The target was histidinol-phosphate transaminase from Lactobacillales.

Target sequence: MDIKTYWNNFKTEHPEVTTNDYEAFSLGGEDDIEEQDSLANLIKNGIKTATTSAYDLYKQDETDPLPQVGEYGIILDGHNQPTCITKTVVVETVPFNQVSAEHAYHEGEGTRGLDEWRKDHWKFFKQEYADEHHPFNEELPCVCEVYKVVYK

Starting minibinder sequence: GLTDAEILRRMREVARRLVVRRFGRDFDGDDDDDDRTEEELREEVRELFRKHPRIFRDMRLFLRRRFGVDVDNEDLLFLLVGTDEELASIPRR

All structures and binding changes described here were computed predictions, not measurements.

## Variant 1: Leu18→Arg and Arg54→Asn

With Leu18→Arg and Arg54→Asn in the binder, the predicted interaction was undermined. In the starting design, Leu18 of helix 1 lay against target Glu30. Arg54 of helix 3 rested on target Phe25 and formed salt bridges with target Glu23 and Glu145. The variant could not be placed reliably on the target, so its contacts were unknown. A short, neutral asparagine could not have kept those salt bridges, but either substitution may have contributed. The starting design remained the template, the best design so far and the basis for the next variant.

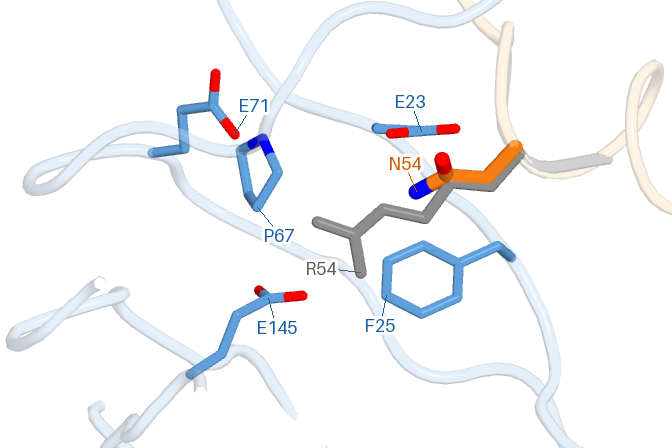
Binder Arg54→Asn, overlaid on the earlier pose, with the old side chain gray, the new one orange, and target residues including Glu23, Phe25 and Glu145 blue. Here and below, any dashes link polar atoms that lie close in one sampled model; the description keeps to bonds found in a majority of the models.

## Variant 2: Arg21→Lys

For binder Arg21→Lys, the predicted outcome was a loss of affinity. Arg21, in helix 1, had hydrogen-bonded to the backbone of target Gly78 and, through its own backbone, to target Asn80. No dependable arrangement emerged for the variant. Since lysine kept the positive charge, arginine's reach or its richer hydrogen bonding probably mattered. The template was retained.

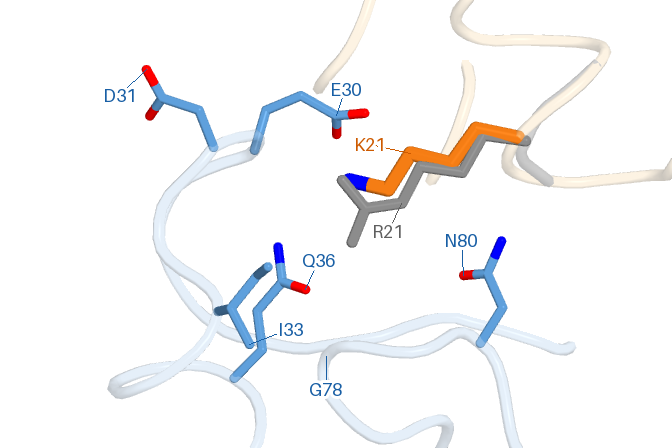
Binder Arg21→Lys, with target Glu30, Asp31, Gly78 and Asn80.

## Variant 3: Phe62→Arg and Asn73→His

Together, the binder substitutions Phe62→Arg and Asn73→His appeared detrimental to modeled binding. Phe62 of helix 3 had leaned on target Glu30 and Asp31, and Asn73 of helix 4 on target Thr63. Arginine might seem a natural partner for acidic residues, but their carbon atoms also offer a surface for an aromatic ring. With the variant's position uncertain, the loss could not be traced to either substitution, and neither was kept.

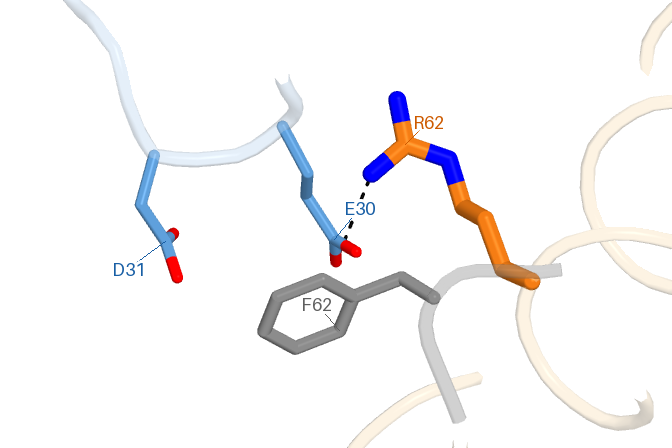
Binder Phe62→Arg beside target Glu30 and Asp31.

## Variant 4: Arg22→Asn and Phe62→Tyr

This variant combined Arg22→Asn and Phe62→Tyr in the binder, and the pair was predicted to impair binding. Arg22 of helix 1 had formed a salt bridge with target Glu30 and hydrogen bonds with target Ser26 and Asn80, a network that asparagine was unlikely to span. Tyrosine added a hydroxyl to the ring that had met target Glu30 and Asp31. No trustworthy complex was obtained, and the two effects could not be separated. Both substitutions were discarded.

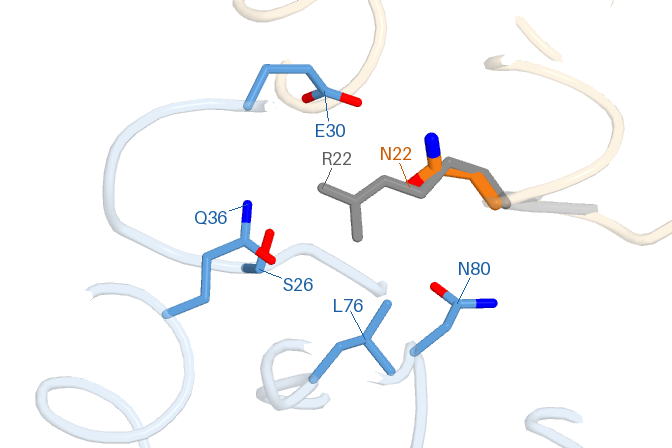
Binder Arg22→Asn, overlaid on the earlier pose, with target Ser26, Glu30 and Asn80.

## Variant 5: Phe49→Ile and Asp58→Asn

Owing to binder Phe49→Ile and Asp58→Asn, the computed interaction was reinforced. Phe49 of helix 2 had lacked a lasting contact, whereas isoleucine settled against target Thr63. Position 58, in helix 3, only grazed target Ser26 and Glu30 before and after, though removing a negative charge there may have eased repulsion.

Elsewhere, binder Arg57 gained contact with target Tyr58 and a salt bridge with target Asp64, and binder Leu61 met target Leu57. Binder Lys51 lost its hold on target Asn20 and Tyr22, and binder Arg64 its hydrogen bond to target Asp131. Both substitutions entered the template, their separate contributions unknown.

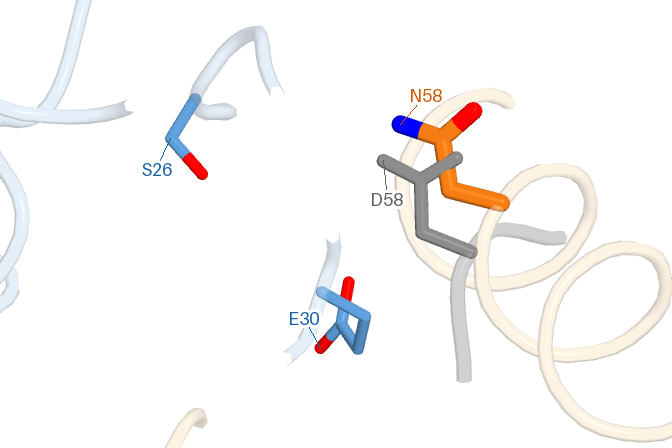
Binder Asp58→Asn near target Ser26 and Glu30.

## Variant 6: Ile55→Ser

The prediction for binder Ile55→Ser was a gain of affinity. In helix 3, isoleucine had made a hydrophobic contact with target Phe25. Serine gave this up, but its backbone hydrogen-bonded to target Glu23, suggesting that a smaller side chain let the main chain sit better against the target strand. Binder Arg64 also gained contact with target Glu132, while binder Arg22 lost its salt bridge with target Glu30. Ser55 was carried forward.

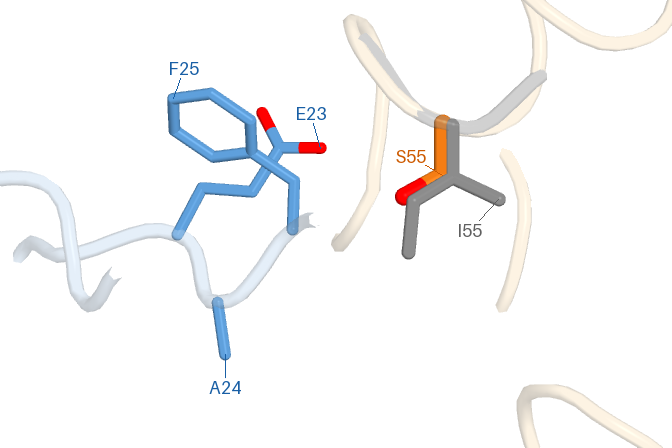
Binder Ile55→Ser with target Glu23, Ala24 and Phe25.

## Variant 7: Lys51→Gln

Binder Lys51→Gln appeared inconsequential for predicted binding. In this template, Lys51 of helix 2 merely brushed target Tyr22 and Glu23. Glutamine lay against Tyr22 and hydrogen-bonded to the backbone of target Asn20 and Tyr22. Among other shifts, binder Arg22 recovered its salt bridge with target Glu30, but binder Arg54 lost one with target Glu71 and binder Ser55 lost its bond to target Glu23. The gains and losses may have canceled. The template kept lysine.

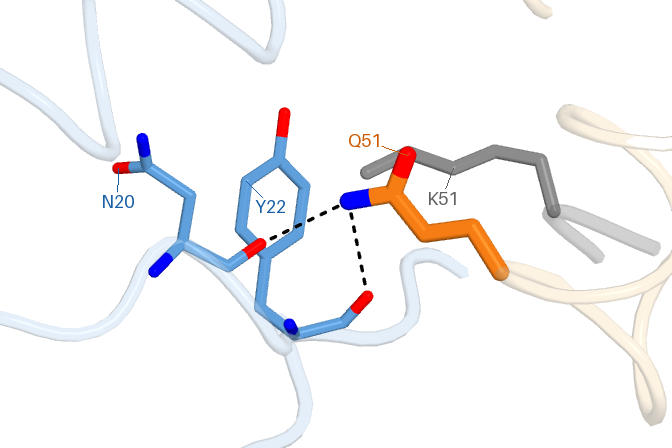
Binder Lys51→Gln beside target Asn20 and Tyr22.

## Variant 8: Arg54→Met

When binder Arg54→Met was modeled, it appeared to impair binding severely. Arginine had lain across target Glu23 and Phe25 while pairing with target Glu71 and Glu145. Methionine offered a long, flexible chain without the charge, and the variant found no convincing position on the target. This single substitution suggested that the acidic patch needed a positive partner, consistent with the loss in the variant carrying Asn54. Arg54 stayed.

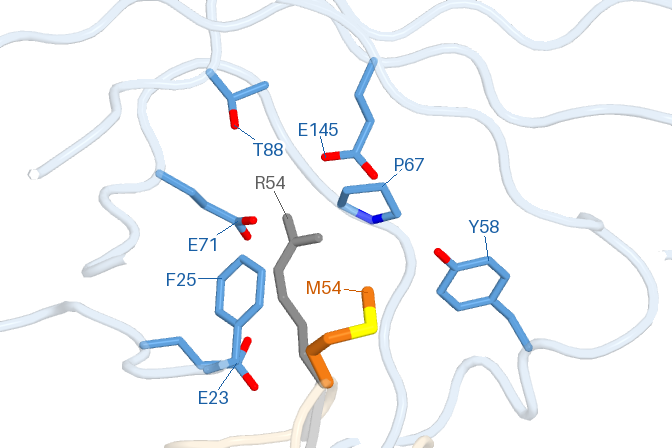
Binder Arg54→Met among target Glu23, Phe25, Glu71 and Glu145.

## Variant 9: Arg64→Asp and Asp70→Ser

With Arg64→Asp and Asp70→Ser in the binder, the predicted interaction was strengthened. Arg64 of helix 3 had formed a salt bridge with target Glu132 and a hydrogen bond to the backbone of target Glu128. Aspartate lost both and placed a negative charge near target Asp131, ordinarily an unfavorable arrangement.

In a binder loop, Asp70 had scarcely reached target Lys59, whereas Ser70 hydrogen-bonded to target Glu132. Binder Asn58 also gained a bond to the backbone of target Ser26, and binder Leu61 met target Glu128. These gains may have outweighed the repulsion, so the result did not establish that aspartate itself helped. Both substitutions joined the template.

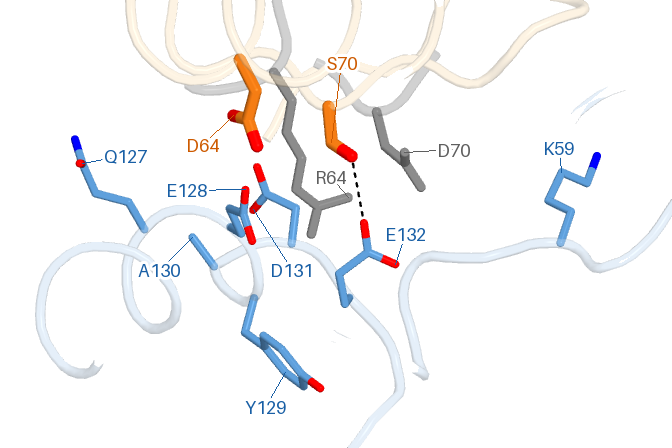
Binder Arg64→Asp and Asp70→Ser, with target Lys59, Glu128, Asp131 and Glu132.

## Variant 10: Met59→Leu

For binder Met59→Leu, the computed outcome was a gain of affinity. Both side chains, in helix 3, only skimmed target Glu30, so direct contact did not explain it. Leucine may instead have adjusted how the binder's helices sat together. Binder Arg22 and Phe23 gained packing against target Asn80 and Ile3, respectively, and binder Lys51 bonded to the backbone of target Asn20. In exchange, binder Leu18 drew back from target Glu30, and binder Arg54 and Ser55 lost their respective links to target Glu71 and Glu23. Leu59 was adopted.

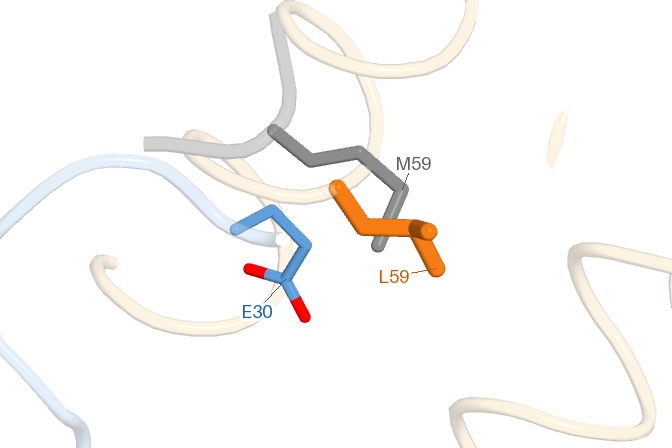
Binder Met59→Leu near target Glu30.

## Variant 11: Phe78→Ala

Binder Phe78→Ala seemed to make little difference to modeled binding. Neither residue at this helix 4 position touched the target consistently, which probably explained why removing a whole aromatic ring was tolerated. The template was unchanged.

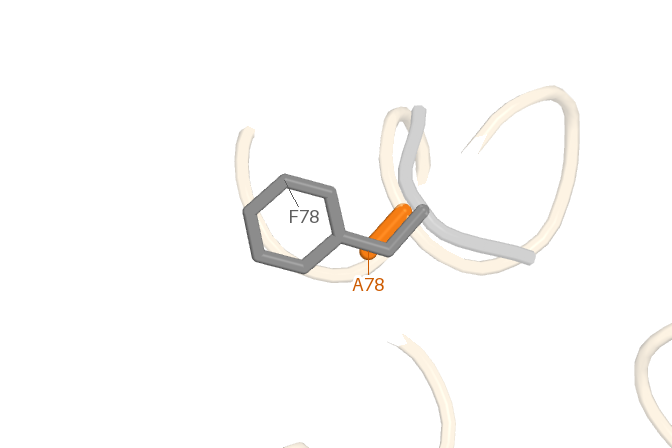
Binder Phe78→Ala, with no target residue close enough to be drawn.

## Variant 12: Lys51→Arg

The substitution modeled here was binder Lys51→Arg, and it appeared to weaken binding. By now Lys51 rested on target Tyr22 and hydrogen-bonded to the backbone of target Asn20 and Tyr22. Arginine kept the charge, the packing and the bond to Asn20, but lost the bond to Tyr22. Because neutral glutamine had made both bonds and been tolerated in an earlier template, fit against this target loop probably mattered more than charge. Lysine was retained.

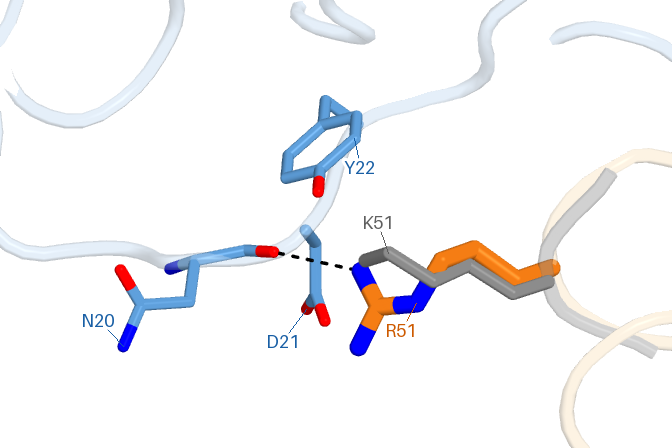
Binder Lys51→Arg with target Asn20, Asp21 and Tyr22.

## Variant 13: Asp4→Lys

After binder Asp4→Lys, the predicted interaction was essentially undisturbed. Position 4, early in helix 1, made no persistent target contact with either side chain. Although the target site was acidic, positive charge placed away from it apparently offered little. The template kept Asp4.

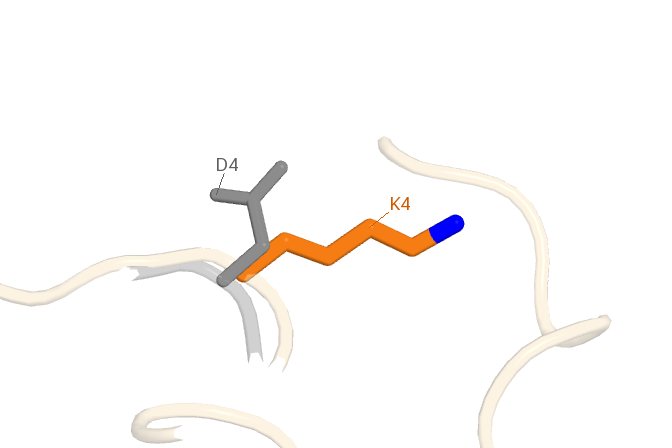
Binder Asp4→Lys, with no target residue near enough to appear.

## Variant 14: Leu61→Ile

For binder Leu61→Ile, the prediction was no appreciable change in affinity. Leucine, in helix 3, had made only glancing contact with target Glu128 and Glu132. Isoleucine sat against target Asp131 and Glu132, and binder Asp64 gained a hydrogen bond to target His133. The added contacts brought no evident benefit, perhaps because this polar edge offered little hydrophobic surface to bury. Leucine remained in the template.

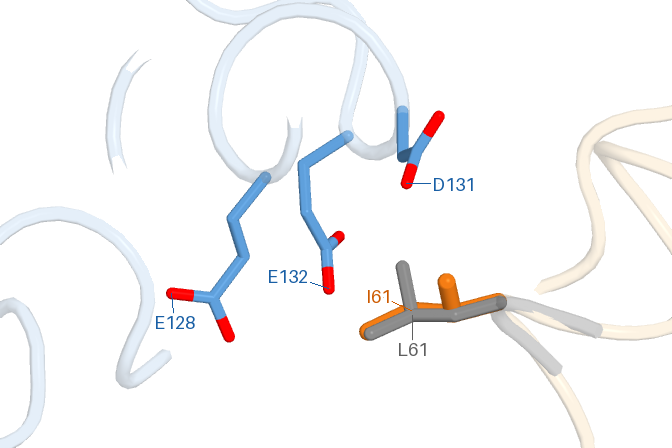
Binder Leu61→Ile beside target Glu128, Asp131 and Glu132.

## Variant 15: Leu18→Phe and Val45→Ala

The binder substitutions Leu18→Phe and Val45→Ala appeared beneficial to predicted binding. Leu18 had hardly reached target Glu30, whereas the larger phenylalanine packed against it. Position 45, in helix 2, had no stable target contact before or after. The ring offered a plausible explanation, but an indirect contribution from alanine could not be excluded. Both substitutions were kept.

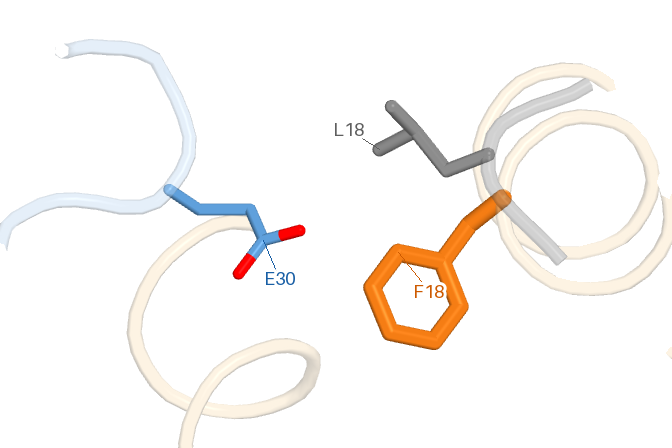
Binder Leu18→Phe beside target Glu30.

## The resulting design

Variant 15 was the best design overall, with a confidently modeled interface and far better predicted binding than the starting design. It carried Leu18→Phe, Val45→Ala, Phe49→Ile, Ile55→Ser, Asp58→Asn, Met59→Leu, Arg64→Asp and Asp70→Ser.

Final sequence: GLTDAEILRRMREVARRFVVRRFGRDFDGDDDDDDRTEEELREEARELIRKHPRSFRNLRLFLDRRFGVSVDNEDLLFLLVGTDEELASIPRR

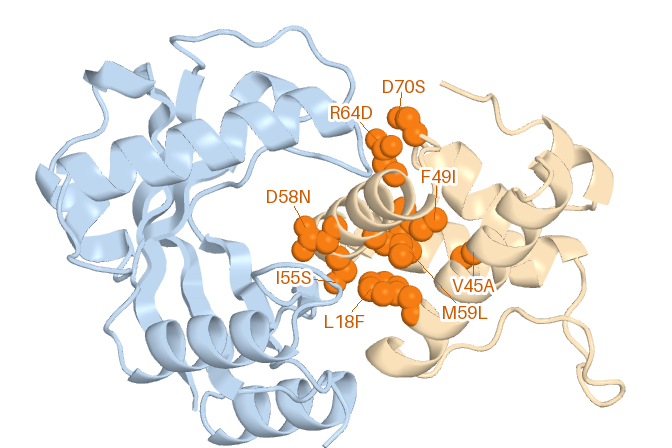
The whole final complex, with the target pale blue, the binder pale orange and the side chains that differ from the start as orange spheres.

## What the predictions favored

Against this acidic surface, the predictions favored precisely placed arginines. The clearest case was binder Arg54, which in the final complex lay on target Phe25 and paired with target Glu23 and Glu145. Binder Arg22 linked target Ser26, Glu30 and Asn80, although it was never changed alone, and binder Arg57, never substituted, paired with target Glu128. Arginine was also preferred to lysine at binder position 21 in the starting design.

Around these charges, the favored binder hydrogen-bonded to the target backbone between Asn20 and Ser26, using Lys51, His52 and the small polar residues Ser55 and Asn58. It set aromatic rings at positions 18 and 62 against target Glu30, and Ile49 and Asn73 against target Thr63, though these four positions were tested only in paired substitutions. Leucine was preferred to methionine at binder position 59 despite minimal contact.

The predictions argued against a neutral residue at binder position 54, lysine at 21, arginine at 51 and a return to the bulkier isoleucine at 55. They offered no reward for the remote substitutions at binder positions 4 and 78, or for the extra contacts of isoleucine at 61.